Binder design against a carboxymuconolactone decarboxylase family protein

The target was a carboxymuconolactone decarboxylase family protein from Glutamicibacter arilaitensis.

Target sequence: MSDRTAELINLRVSQINGCAYCLDLHARKALGASETLQRITLLRAWDECGGLFTEEECAALAIAEAATDLPNPEERIAAVASARLVLSDEQVAAIQWIAIAMNAFNRISILLRHPVKERELS

Starting binder, a 93-residue miniprotein: RKRYTLSVVKRGKRAVLRLTDEDGNSVEFTADNGSLSLKSSIPVSKQEEQQAAFTAIIEEAASDPRSDIFNLFMAAMDDDSDEDGEESFEFEV

A model of the two together, with the target as the first chain:
Amino acid sequence: MSDRTAELINLRVSQINGCAYCLDLHARKALGASETLQRITLLRAWDECGGLFTEEECAALAIAEAATDLPNPEERIAAVASARLVLSDEQVAAIQWIAIAMNAFNRISILLRHPVKERELS
Amino acid sequence: RKRYTLSVVKRGKRAVLRLTDEDGNSVEFTADNGSLSLKSSIPVSKQEEQQAAFTAIIEEAASDPRSDIFNLFMAAMDDDSDEDGEESFEFEV
Repeated sequence: MSDRTAELINLRVSQINGCAYCLDLHARKALGASETLQRITLLRAWDECGGLFTEEECAALAIAEAATDLPNPEERIAAVASARLVLSDEQVAAIQWIAIAMNAFNRISILLRHPVKERELS
Repeated sequence: RKRYTLSVVKRGKRAVLRLTDEDGNSVEFTADNGSLSLKSSIPVSKQEEQQAAFTAIIEEAASDPRSDIFNLFMAAMDDDSDEDGEESFEFEV
């Protein structure tokens, strides 16, 4: 899995959980992995963006949301089944691991009140 | 029930959080100066079981007042501390 796809997952999970520390960190990492401001800004509405995100990226994001919001079992099963149309079992497992780990780290950062440092624009 | 080992090893700004099953399969998360990466040797057939175990174990370890696993791992994520450390715990799930 590419660093760019991993950072999309990290950002989307962090958006849903509202982890400011993780959003600050992973936005900078995404830009460093050749992500664009447009894609980062529109990520929270990824399923309304037409072709801005690839089919593989949309599948990864659907899994990440299902792993985070924990919708009913039918919805979770459908997200994984749809993702397997374009992703291998190994890719799906890697996406699930990243999403699970990011959920854990979001919760830790929120509970421990990890600070966000003000940064200069340059 | 199955037995798992959750461990952390921190050296400077690098920490590795590892979950290992009875067969020696593992998932590793590396925090290196705030950068996260993943390695896994878990077979596809065991992924869902291991993911559920990881979630349960991490939540239990995070709420244990005597556990330093997250303190060590998060120190590699967000501060300048050079303190090293190790922690390892066994869990049944």

All structures and outcomes described here are predictions from a structural model, and none has been verified by experiment.

The first trial made the replacement V44L in the binder's first helix, and it was predicted to boost binding. Valine had only grazed the target's D89, whereas leucine rested against both D89 and E90. Its extra carbon probably let it reach the nonpolar stems of these acidic side chains. Elsewhere, the binder's M74 picked up a contact with target Y21. L44 was carried forward.

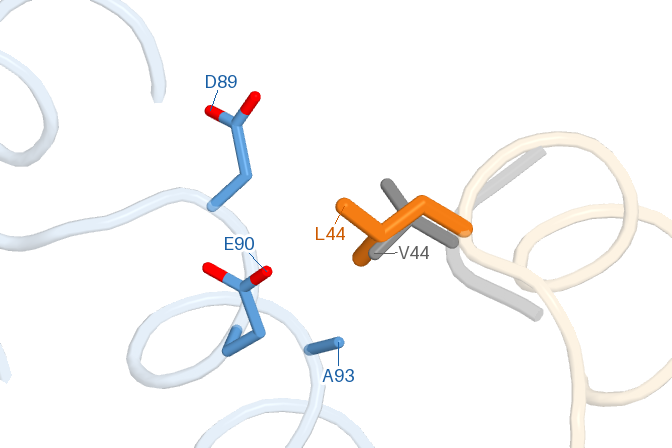
V44L beside target D89, E90 and A93, with the old side chain in gray, the new one in orange and the target's residues in blue. Here and below, any dashes link polar atoms that lie close in one sampled model; only those that persist from model to model count as bonds in the text.

The second trial combined Q50W in the first helix with F73L in the second, and the pair underperformed the best design so far in silico. Tryptophan lay against target W97, as glutamine had, without finding another partner. Leucine kept the phenylalanine's contact with target F105 and added I108, while the binder's M74 shifted from target Y21 and F105 to I108, S109 and H114. The loss could not be assigned to either replacement, and both were dropped.

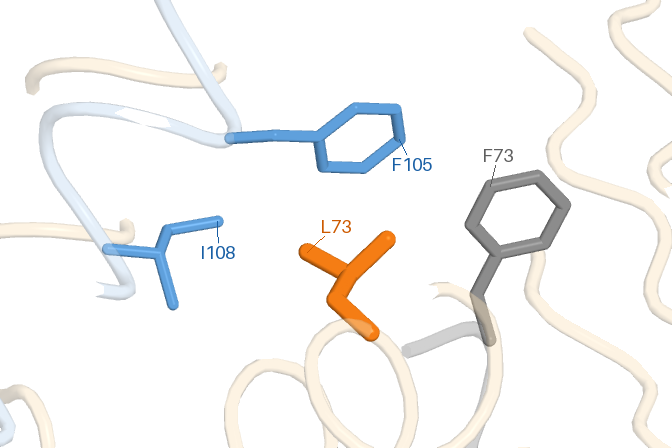
F73L with target F105 and I108.

The third trial paired S40N, in the binder's fourth strand, with Q50M. This design was predicted to bind more tightly. Serine had made no steady contact, and asparagine just reached target A93 and W97. Methionine stayed on W97, where its flexible, nonpolar chain may have suited the indole ring better than glutamine did. Either change could have supplied the gain, and both were kept.

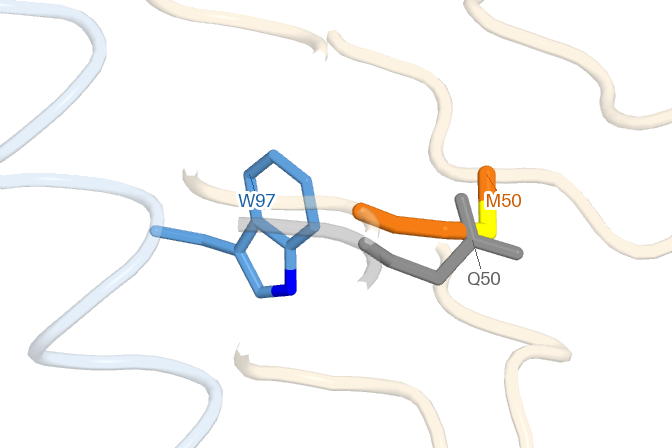
Q50M with target W97.

Next came V27A, in the third strand, which was predicted to diminish binding. Alanine still touched target W97, and the binder's L19 now did too. Removing two methyl groups probably left the packing around the ring looser, even with that added contact. Valine stayed.

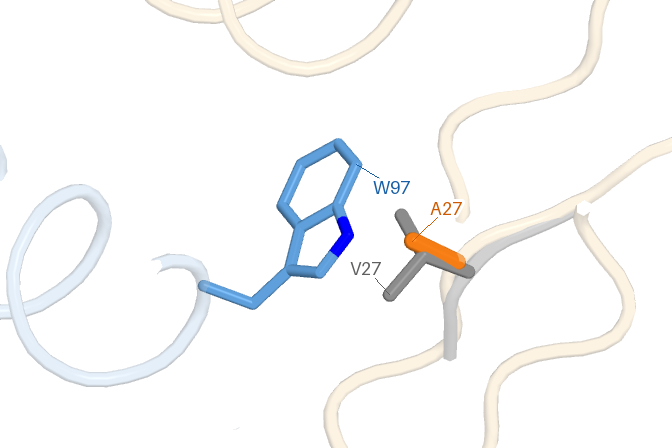
V27A with target W97.

The fifth trial introduced N40D and Q47I together, and the result was predicted to bind far more weakly. In the first helix, Q47 had packed against target A93 and hydrogen-bonded to W97. Isoleucine preserved the packing but had no polar group to make the bond. Aspartate at 40 lost the faint contact with A93 and put a charge near W97. Both were plausible costs that this trial could not separate, and neither replacement was retained.

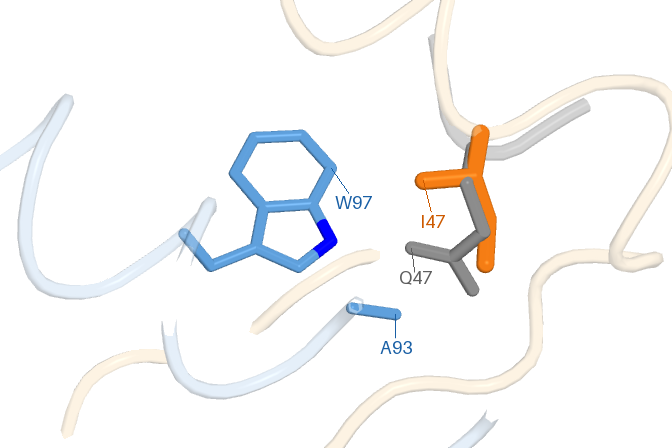
Q47I with target A93 and W97.

Q47F was then tried alone, and it underperformed by a wide margin in silico. The model could not place this variant on the target with confidence, so its contacts could not be read. Phenylalanine cannot reproduce glutamine's hydrogen bond to target W97, which offered a likely explanation, although its bulk may also have mattered. Q47 remained.

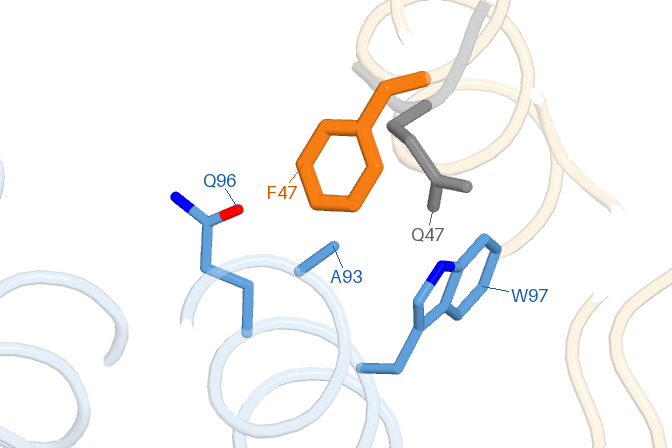
Q47F with target A93, Q96 and W97, the variant laid onto the earlier design's pose.

In the seventh trial, F54I in the first helix was predicted to diminish binding sharply. The phenylalanine had spanned target W97, I100 and A101, while isoleucine reached only W97. A branched aliphatic side chain apparently could not cover this stretch of target helix as a flat ring did, and F54 was kept.

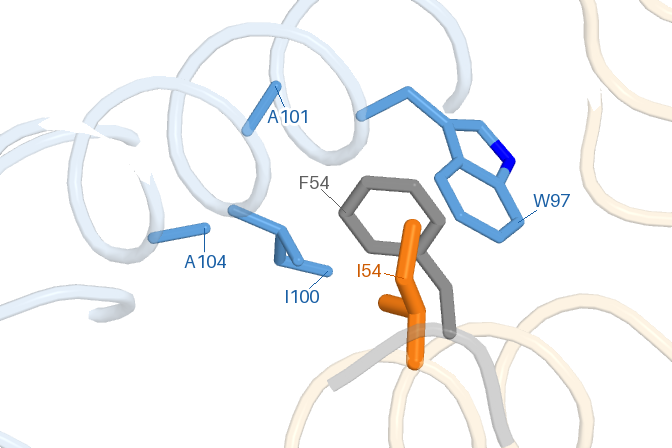
F54I with target W97, I100, A101 and A104.

The eighth trial, F70P in the second helix, outperformed the best design so far in silico. Phenylalanine had contacted target F105 and I108, and proline kept only I108. The binder's F73 and M74 both gained contact with I108, and M74 also with S109. In exchange, binder F54 left target A101, M77 left L25, and D78 lost its salt bridge to R28. The smaller residue may have let the helix settle differently, but this mix of gains and losses did not clearly explain the result. P70 was carried forward.

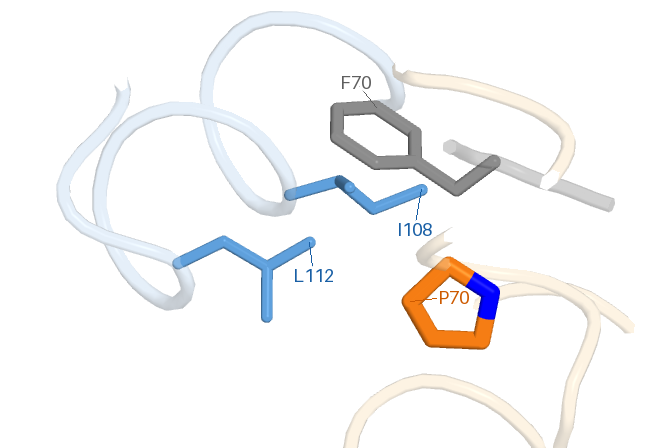
F70P with target I108 and L112, the old binder laid onto the new pose.

With Q47Y, the ninth trial, the binder was predicted to bind much more weakly, and its placement was again too uncertain to interpret. Tyrosine can form hydrogen bonds, but its hydroxyl sits at the far end of a rigid ring. All three variants lacking Q47 had fared badly, suggesting that glutamine's size and amide together suited the site by target A93 and W97. It stayed in place.

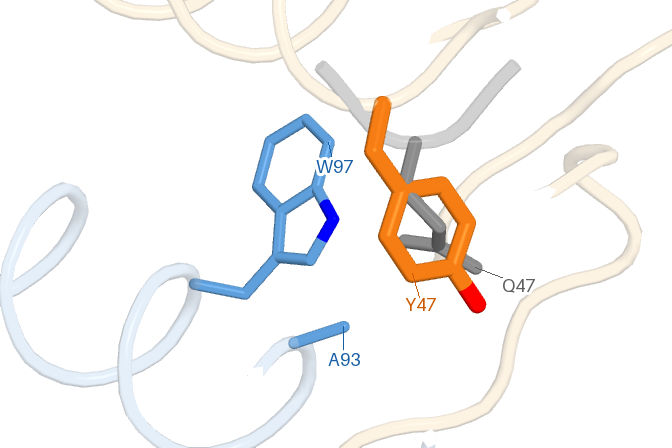
Q47Y with target A93 and W97.

The tenth trial, F54H, left predicted binding about the same. Histidine lay against target W97 and I100, just as phenylalanine did in the best design so far. Elsewhere, binder N33 gained a backbone hydrogen bond with target K29 and M77 regained L25, while M74 lost I108 and S109. Set beside F54I, this suggested that a flat ring mattered more at 54 than strong hydrophobicity. With no gain to carry forward, F54 remained.

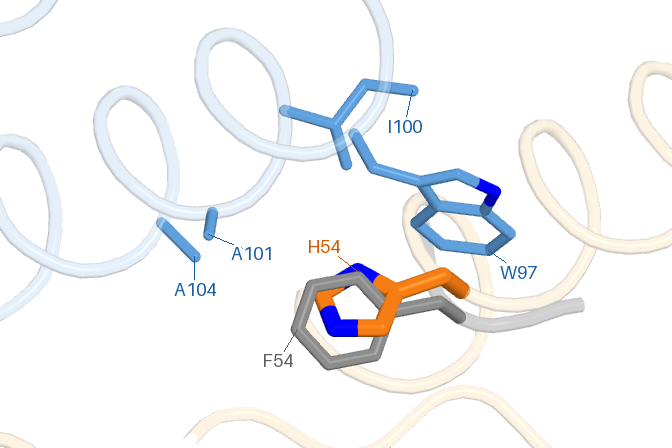
F54H with target W97, I100, A101 and A104.

L38V, in the fourth strand, came next and was predicted to diminish binding greatly. Leucine had packed against target A94 and W97, whereas valine touched I98 instead. Binder L44 also lost target E90, and new contacts from F54 to target A101 and I58 to I108 evidently did not compensate. Leucine's length was probably needed to fill the space beside W97, and the replacement was discarded.

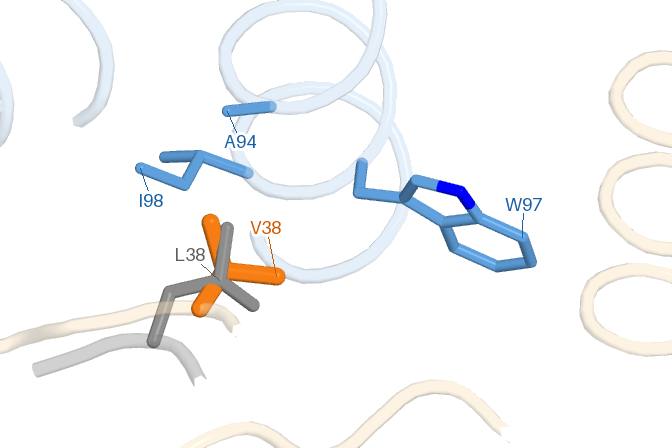
L38V with target A94, W97 and I98.

The twelfth trial placed M74T in the second helix, and it underperformed in silico. Methionine had stretched across target I108, S109, L112 and H114, but threonine retained only H114. The shorter, more polar side chain presumably left the hydrophobic part of this patch uncovered. M74 was kept.

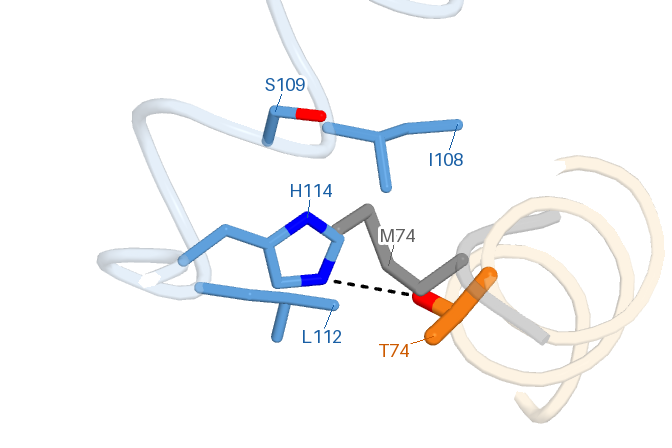
M74T with target I108, S109, L112 and H114.

For Q51F, in the first helix, the prediction was much weaker binding. Phenylalanine kept glutamine's contacts with target W97 and I100 and added Q96. Binder F54 gained target A101, I58 gained I108 and M77 formed a backbone hydrogen bond with K29, while L44 lost E90. These contacts did not account for so large a loss, though the rigid ring may have pushed the helix into a poorer position. Glutamine was retained.

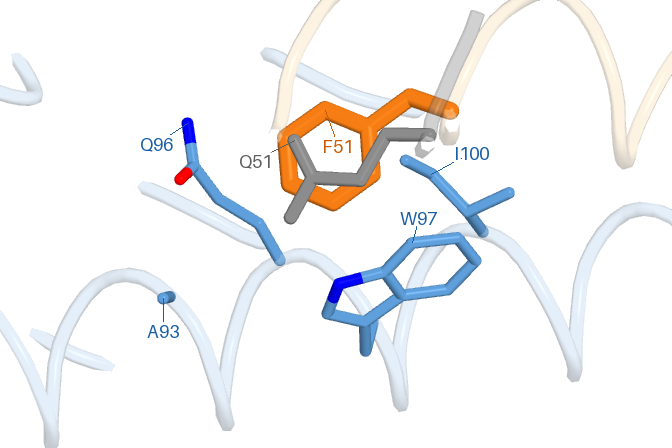
Q51F with target A93, Q96, W97 and I100.

The fourteenth trial, I42R in the loop before the first helix, fell far below the best design so far in silico. Isoleucine had packed against target W97, and arginine found no stable partner. Nearby, binder L44 lost target E90. Binder N33 gained a backbone hydrogen bond with target K29 and L36 reached F105, but a long, charged side chain was probably a poor substitute in the nonpolar shell around W97. I42 stayed.

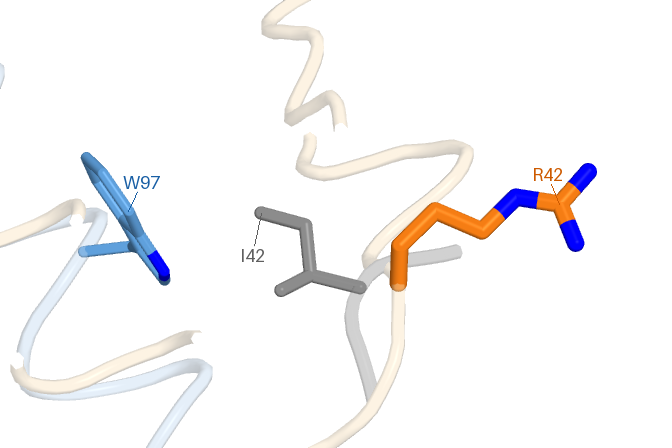
I42R with target W97.

G34W, in the loop before the fourth strand, was predicted to diminish binding severely. Like glycine, tryptophan only brushed target K29. Binder F73 lost target I108, while F54 gained A104 and Q51 hydrogen-bonded to the backbone of A93. The contacts gave no clear explanation, but the loop may have depended on backbone angles that glycine adopts most easily. It was left unchanged.

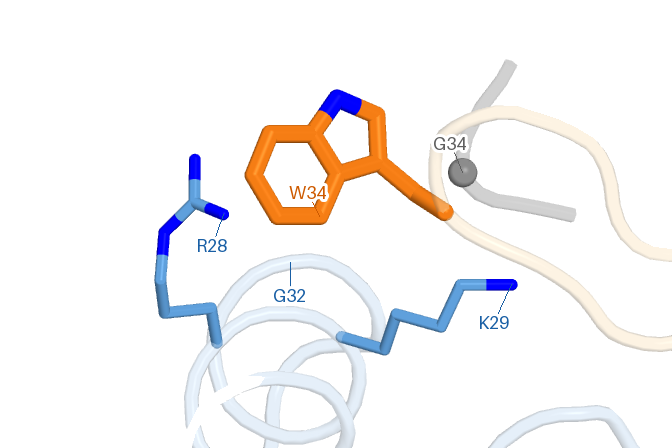
G34W with target R28, K29 and G32.

The sixteenth trial made D79E in the loop after the second helix, and this variant was predicted to bind more tightly. Aspartate had scarcely reached target Y21. Glutamate made a backbone hydrogen bond with Y21, packed against L25 and formed salt bridges with R28 and R119. One more methylene apparently brought the same negative charge within range of the arginines. Binder M74 lost target I108 and S109 but kept L112 and H114. E79 was retained.

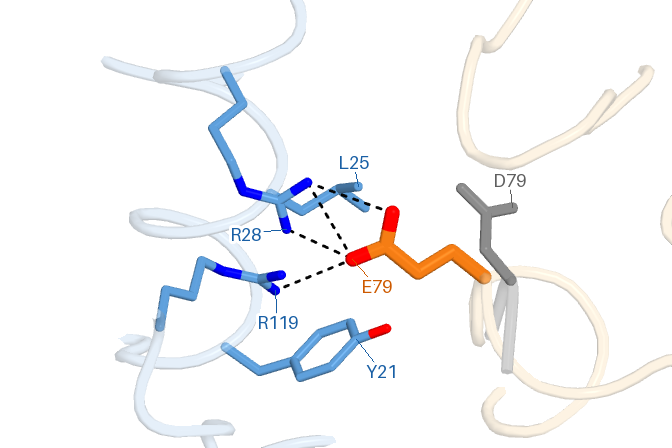
D79E with target Y21, L25, R28 and R119.

That design was the best overall, carrying S40N, V44L, Q50M, F70P and D79E. It far outperformed the starting binder in silico, and its interface was modelled with confidence.

Final sequence: RKRYTLSVVKRGKRAVLRLTDEDGNSVEFTADNGSLSLKNSIPLSKQEEMQAAFTAIIEEAASDPRSDIPNLFMAAMDEDSDEDGEESFEFEV

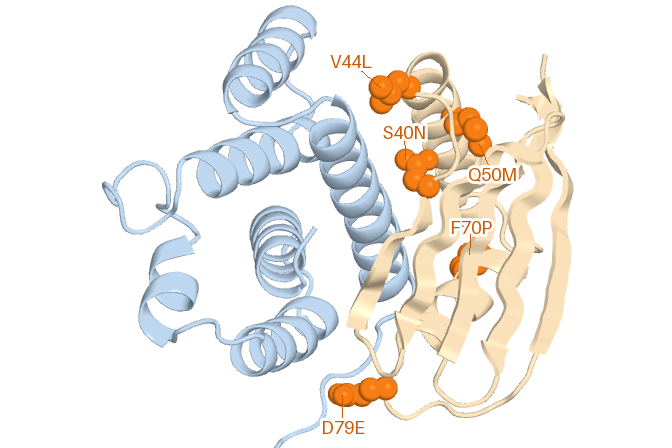
The whole final complex, with the target in pale blue, the binder in pale orange and the side chains that differ from the start as orange spheres.

For this target, the predictions favored above all a close fit around its W97. On the binder, that meant nonpolar side chains of sufficient reach at V27, L38 and I42, accompanied by F29 and M50, and a flat ring at 54, where histidine did about as well as phenylalanine. They favored glutamine at 47, hydrogen-bonded to W97, and at 51, which in the final model hydrogen-bonded to target Q96. Leucine at 44 extended the interface to target D89 and E90.

Farther along, the predictions favored nonpolar cover for target F105, I108 and L112, supplied in part by binder P70, F73 and the long side chain of M74. At the target's basic edge, they favored an acid long enough to reach R28 and R119, as binder E79 did, with the neighboring D80 pairing with target K117. They argued against shortening the side chains at binder positions 27, 38 and 74, and against isoleucine at 54, arginine at 42, aromatic rings at 47 or 51, and tryptophan in place of G34.